# Designing a nanobody against an acylphosphatase

How does a binder cover exposed aromatic rings while also accommodating the arginines beside them? That is the problem at this site on an acylphosphatase from the PVC group of bacteria. Every structure and effect described here is computed, not measured.

Target: MSAETTHLQARFHGRVQGVGFRFYTIQLARGYAVSGFVRNEADGTVWLEAEGEEAEVKRFLGALREGMSAFIRQCDETYGCREPQFSGFNLG

Starting nanobody: QVQLQESGGGLVQAGGSLRLSCAVSGIILSSYVLYWYRQAPGKQRELVAIIISGDRTFYADSAKGRFTISRDNTKNTVYLQMDNLKPEDTAVYYCNASNIDGDYWGQGTQVTVSS

The predicted pose of the binder on its target:
């Protein structure tokens, strides 16, 4: 019961591959209590999943969008709640 | 048009320091994310440091604590201060300015660290 955590799924559109987006995301995540992964998708987007306390996950996403705003045209985000499934923050 | 020109490379003894400069023309630096990359012979080019809006900086683990990226918007110049240099830092160093509209690279400057 008490093992559930906030689960973010996000897709970033724009010039988001080949610009250090995943590197920035991993470095940024070290300053937040979140776990998950980030990966490039074949369609040119970047996919992100993150889990943690709701406020922390939202602050993480906000900081990521602000820091990479020069490259992001659109971010599609969905929040859910589930048991934790990630350890650390890695390349997916 | 847009030009990025690195300088400040050279030969230095291990433990020494170098300051790389990247003179930029044709763009307004504040509208771009600014990077230093490096590439050693036979290796893939790797990201070293990023400076984004608000002058927030991020570093690869190999550079953290030894290298500092900065910029001077009045001189339209990006810098990489490199301290406590190691032979493993030997590479061609490139500056890069990029955003959703453009991606611009310098031609690189050689850094060689002797033991």
């Amino acid at each position: 019961m008490s093992a559930e955590t906030t689960h973010l799924q996000a897709r970033f559109h724009g010039r988001v591959q080949g610009v250090g987006f995943r590197f920035y995301t991993i470095q940024l995540a070290r300053g937040y209590a979140v776990s998950g992964f980030v990966r490039n998708e074949a369609d040119g987007t970047v996919w992100l999943e993150a889990e943690g306390e709701e406020a922390e996950v939202k602050r993480f996403l906000g900081a990521l969008r602000e820091g990479m705003s020069a490259f992001i045209r659109q971010c599609d985000e969905t929040y859910g709640c589930r048991e934790p499934q990630f350890s650390g923050f890695n390349l997916g | 048009q847009v030009q990025l020109q690195e300088s400040g490379g050279g030969l230095v003894q291990a433990g020494g320091s170098l300051r790389l400069s990247c003179a930029v023309s044709g763009i307004i630096l504040s509208s771009y994310v600014l990077y230093w990359y490096r590439q050693a012979p036979g290796k893939q080019r790797e990201l070293v440091a990023i400076i984004i809006s608000g002058d927030r900086t991020f570093y690869a683990d190999s550079a953290k604590g030894r290298f500092t990226i900065s910029r001077d918007n009045t001189k339209n110049t990006v810098y990489l201060q490199m301290d406590n240099l190691k032979p493993e830092d030997t590479a061609v160093y490139y500056c890069n300015a990029s955003n959703i509209d453009g991606d611009y690279w310098g031609q690189g400057t050689q850094v060689t660290v002797s033991s």

Numbering is sequential along each chain, not by an antibody scheme. The target presents F23, Y24, Q27, L28, R30 and G67 on helices, R15, V19, A70 and F71 on loops, and R73 on a strand. Each step edits the parent, the best nanobody so far.

## Step 1

Q: Is the target predicted to be bound less tightly after I50L/D101L?

A: No, about equally tightly, so the parent stays. In CDR2, leucine packs against target F23 as its isomer did. D101 in CDR3 only grazes target R15, and L101 has no lasting contact, so little seems to change hands.

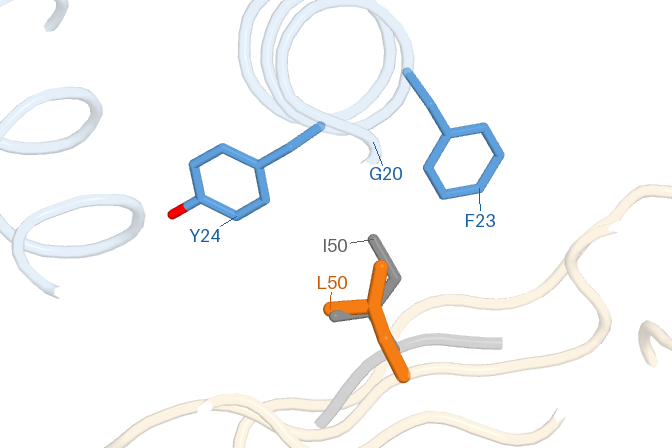
I50L near target G20, F23 and Y24, with the old side chain gray, the new one orange and target residues blue. Only one of the repeated predictions is pictured each time, with dashes for its possible hydrogen bonds; the discussion ignores those that don't recur across predictions.

## Step 2

Q: If Y35D/R56P were made, would predicted binding suffer?

A: Yes, it would. Y35 in CDR1 hydrogen-bonds to the target's V19 backbone and packs against V19 and F71; the short aspartate does neither. P56 drops faint CDR2 contacts, and binder N99 leaves target A70. The tyrosine is probably the costlier loss.

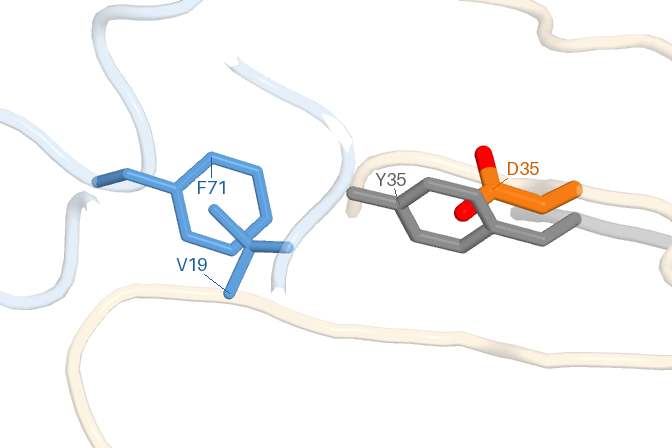
Y35D near target V19 and F71.

## Step 3

Q: Should I expect V33M/S98F to boost binding?

A: No, expect a steep decline. V33 in CDR1 and S98 in CDR3 both rest against target F71. Enlarging them together may crowd that ring, but the variant has no reliable pose to inspect.

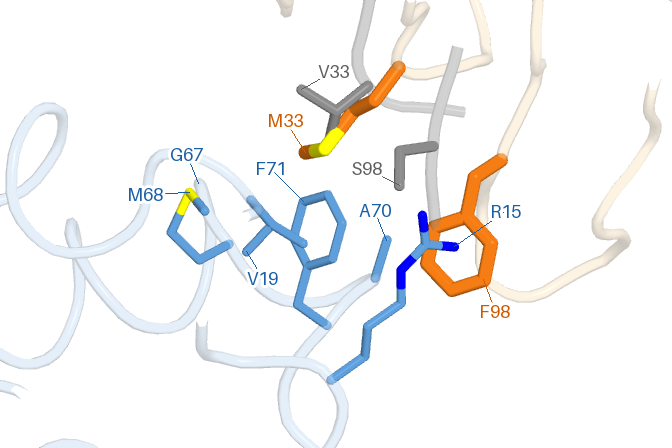
S98F and V33M near target R15, V19, A70 and F71.

## Step 4

Q: Would Y35G/S98N/G102A be predicted to mature affinity?

A: No, modelled affinity erodes sharply, and the binder cannot be placed with confidence. Glycine removes the ring and hydroxyl that meet target V19, a plausible cause. The CDR3 edits beside target F71 and R15 may contribute.

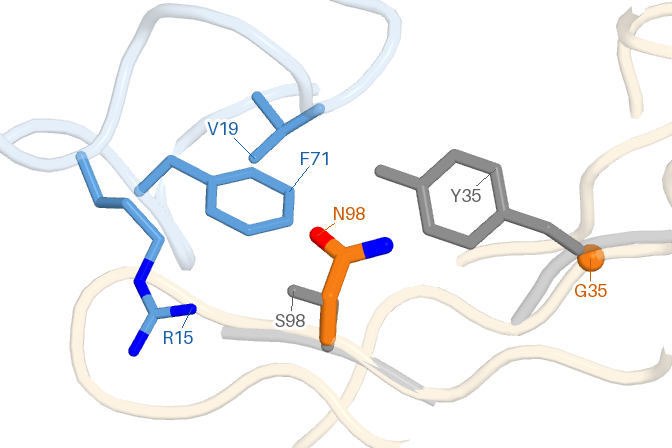
S98N and Y35G laid onto the parent's pose, near target R15, V19 and F71.

## Step 5

Q: Is a looser hold on the target expected after N99S/I100F?

A: Yes, looser. These CDR3 positions keep their backbone hydrogen bonds to target R15 and A70. However, S99 loses packing on target A70, and F100 keeps target R73 but loses F71. A rigid ring may fit here less well than isoleucine.

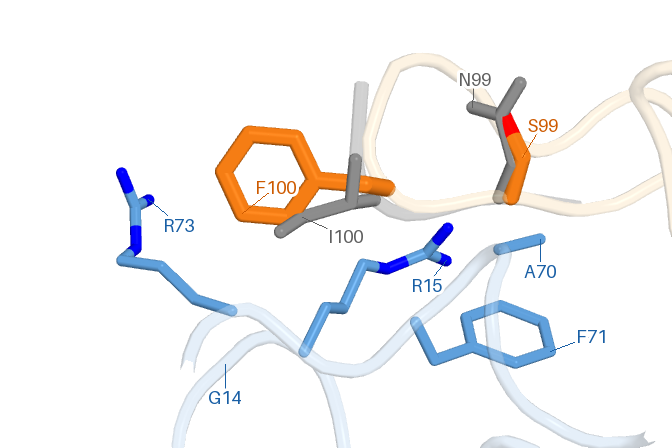
I100F and N99S near target R15, A70, F71 and R73.

## Step 6

Q: Would modelled binding suffer with R56H/S98P/G102Q?

A: Yes, it would, and the pose becomes uncertain. R56 and G102 only brush the target, whereas S98 packs against its F71. Proline could distort CDR3 there, though the edits cannot be separated.

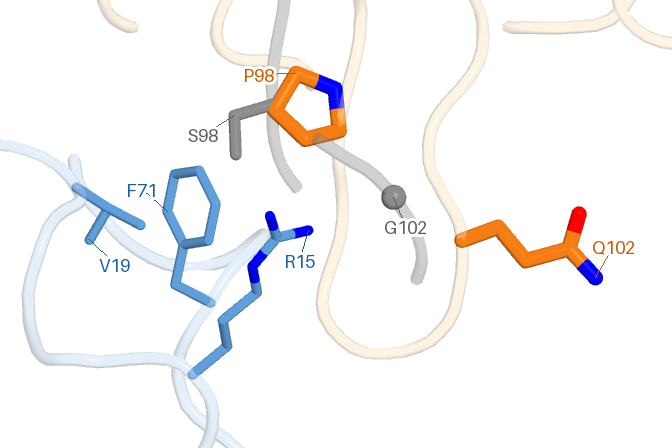
S98P and G102Q near target R15, V19 and F71.

## Step 7

Q: Should I expect a boost from D101S?

A: No, expect little change, and the parent stands. Serine gives up a marginal contact with target R15. Together with step 1, this suggests that the aspartate's charge contributes little.

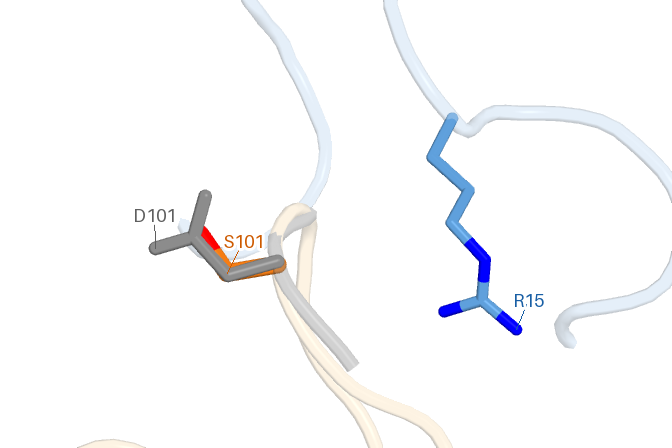
D101S near target R15.

## Step 8

Q: Would Y59H/S98F/G102A count as affinity-maturing in the prediction?

A: No, predicted affinity erodes badly. Y59 in CDR2 lies lightly against target F23 and Q27, and the variant yields no trustworthy pose. Sharing S98F with step 3 casts suspicion on a second ring beside target F71, although G102A also recurs, from step 4.

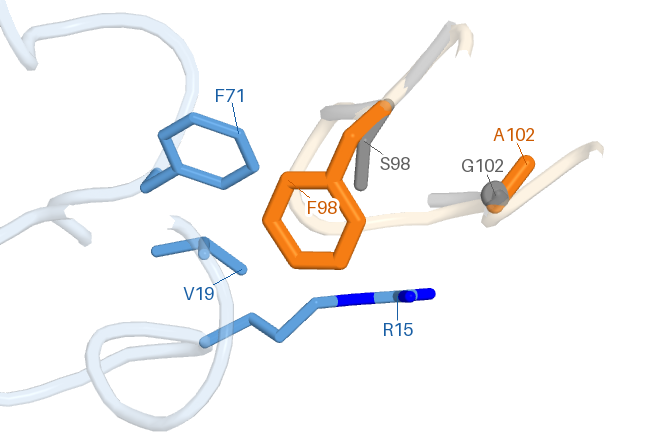
S98F and G102A laid onto the parent's pose, near target R15, V19 and F71.

## Step 9

Q: Will the target be held less tightly, by prediction, after R56Y/I100Q?

A: Yes, far less tightly, with no dependable pose. I100 packs against target F71 and R73, and a polar amide may be a poor substitute. The new ring at peripheral position 56 could also be responsible.

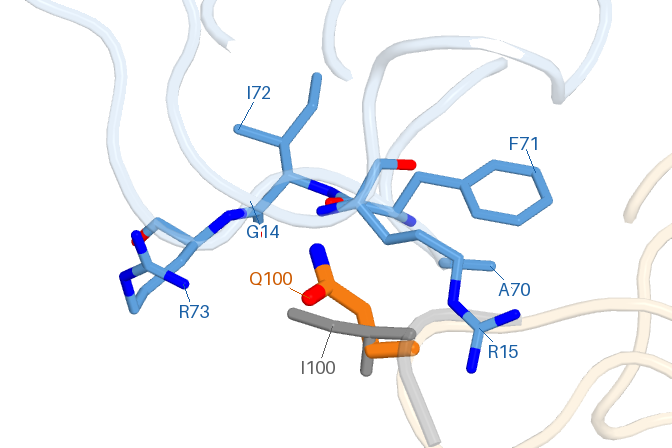
I100Q laid onto the parent's pose, near target R15, A70, F71 and R73.

## Step 10

Q: If R56H were made alone, would computed binding suffer?

A: No, it would hold roughly steady, so the edit is not kept. Histidine sheds only glancing contacts with target Y24, E66 and G67. The decline in step 6 therefore probably came from CDR3.

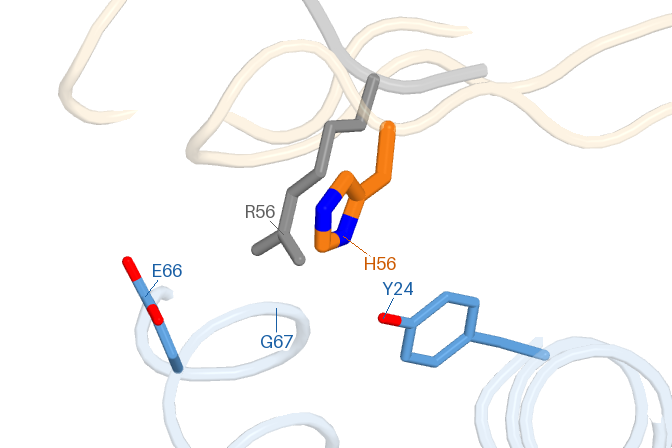
R56H near target Y24, E66 and G67.

## Step 11

Q: Should I expect Y35V/F58L/I100P to strengthen binding?

A: No, expect a large drop. The edits remove the tyrosine on target V19, the CDR2 ring on target Y24, and the backbone NH at a position that hydrogen-bonds to target A70. Without a credible pose, blame cannot be divided.

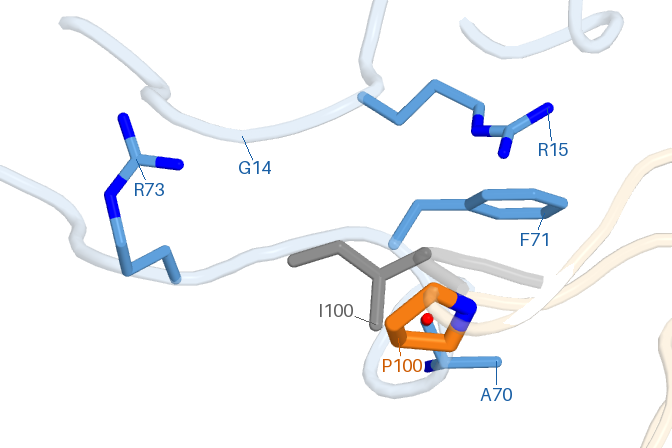
I100P laid onto the parent's pose, near target R15, A70, F71 and R73.

## Step 12

Q: Is F58E predicted to be an affinity-maturing edit?

A: Yes, it matures predicted affinity and becomes the parent. Glutamate keeps the packing on target Y24 and adds Q27. Binder R56 now settles against Y24, while I100 leaves target R73. No salt bridge appears; a flexible polar side chain may simply suit this partly polar helix face.

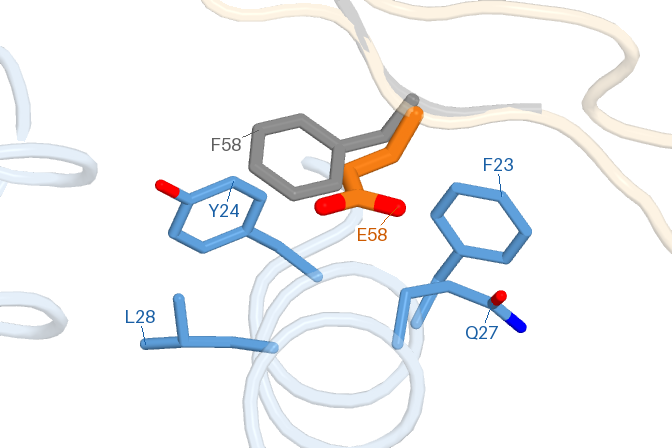
F58E near target F23, Y24, Q27 and L28.

## Step 13

Q: Is the target expected to be bound less tightly after S98D?

A: Yes, much less tightly, and the pose is unresolved. In this parent, S98 hydrogen-bonds to target R15 and packs against F71. An acid might seem a natural partner for arginine, but a short carboxylate may sit poorly against the ring.

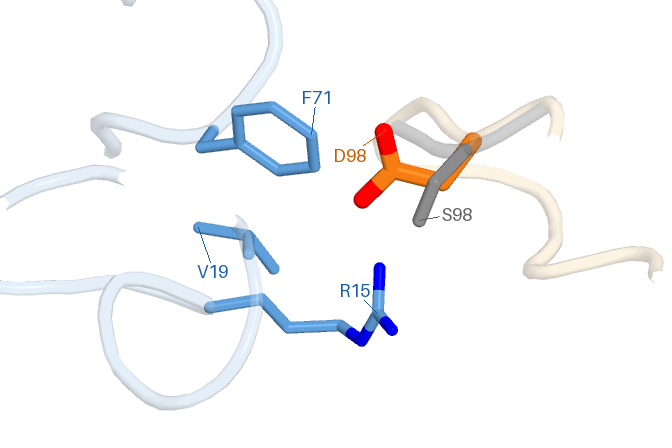
S98D laid onto the parent's pose, near target R15, V19 and F71.

## Step 14

Q: If I52T/I100M were made, would binding be predicted to suffer?

A: No, it would improve, and both edits carry forward. T52 in CDR2 preserves packing on target Y24 and G67. M100 keeps the backbone bond to target A70 and the packing on F71, and adds R15 and R73. Methionine's flexible reach plausibly helps, though neither edit is isolated.

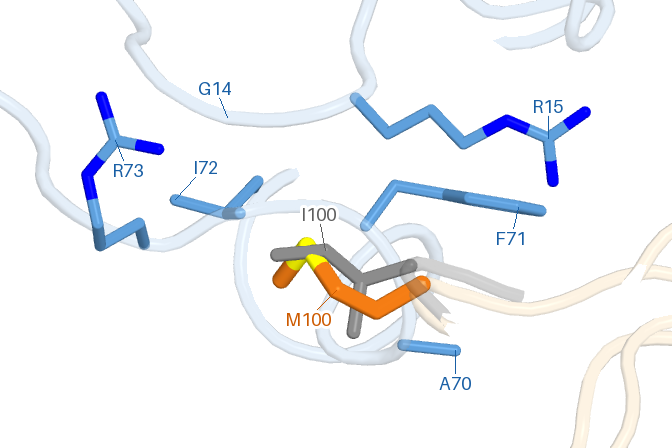
I100M near target R15, A70, F71 and R73.

## Step 15

Q: Should I expect I28S/R56S to boost binding?

A: Yes, a boost is likely, and this becomes the parent. R56 packs against target Y24 and L28, whereas S56 hydrogen-bonds to Y24, which may explain the gain. Position 28 in CDR1 has no persistent target contact either way.

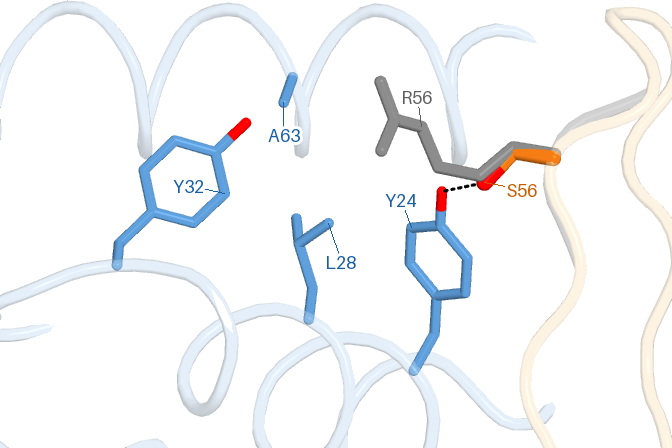
R56S near target Y24 and L28.

## Step 16

Q: Would D55G/E58F mature the modelled affinity?

A: No, it erodes heavily. Position 55 in CDR2 stays clear of the target. F58 adds target L28 to Y24 and Q27, and binder Y35 regains target F71. However, binder S56 loses its bond to Y24, and M100 leaves target G14 and R15. In line with step 12, the ring may disturb the wider fit.

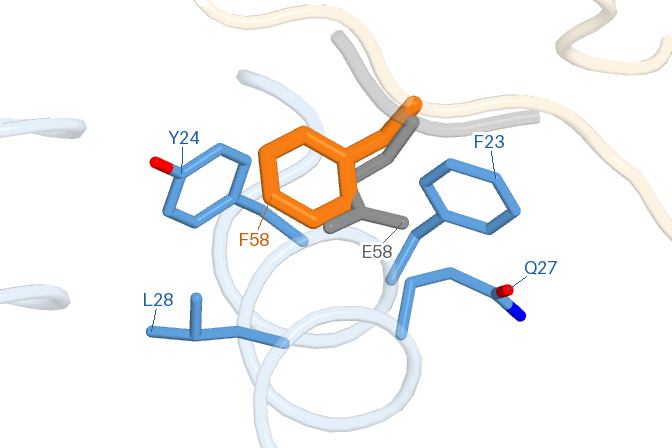
E58F near target F23, Y24, Q27 and L28.

## Step 17

Q: Is the target predicted to be bound less tightly after S53I/D55G/S98K?

A: No, more tightly, and all three edits are kept. K98 gives up serine's hydrogen bond to target R15 but packs against both V19 and F71, perhaps laying its methylenes along them with the charge held clear. I53 in CDR2 skims target A70, G55 makes no steady contact, and binder M100 loses target G14 and I72. Credit cannot be assigned, but D55G appears tolerable, which points to E58F in step 16.

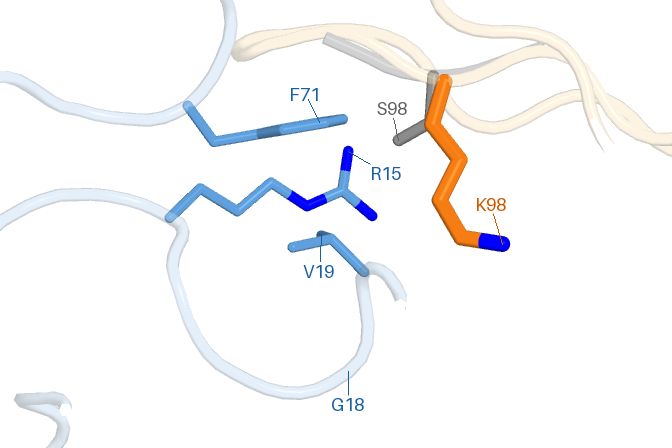
S98K near target R15, G18, V19 and F71.

## The best design

The step 17 design is the best overall. It carries I28S/I52T/S53I/D55G/R56S/F58E/S98K/I100M, has a confidently modelled interface, and is predicted to bind far better than the start.

Final nanobody: QVQLQESGGGLVQAGGSLRLSCAVSGISLSSYVLYWYRQAPGKQRELVAIITIGGSTEYADSAKGRFTISRDNTKNTVYLQMDNLKPEDTAVYYCNAKNMDGDYWGQGTQVTVSS

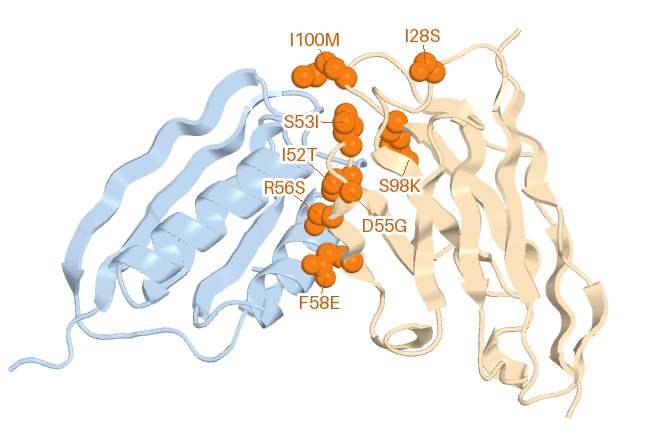
The final complex, with the target pale blue, the binder pale orange and side chains that differ from the start as orange spheres.

## What this target wants

Around target V19 and F71, the predictions favor binder V33, a hydrogen-bonding tyrosine at 35, and long, flexible side chains such as K98 and M100. CDR3 also uses its backbone, with N99 and G102 bonding to target R15 and M100 to A70, while binder D103 forms a salt bridge with R15.

On the helix face, they favor aliphatic side chains at binder 47 and 50 against target F23, and polar T52, S56 and E58 around target Y24. The evidence is clearest for E58. Framework D61 pairs with target R30 and K64 bonds to target Q27, though neither is varied.

The predictions argue against aspartate at binder 98 and phenylalanine at 58. Less certainly, because other edits accompany them, they disfavor shrinking Y35, placing F, N or P at 98, and placing F, Q or P at 100.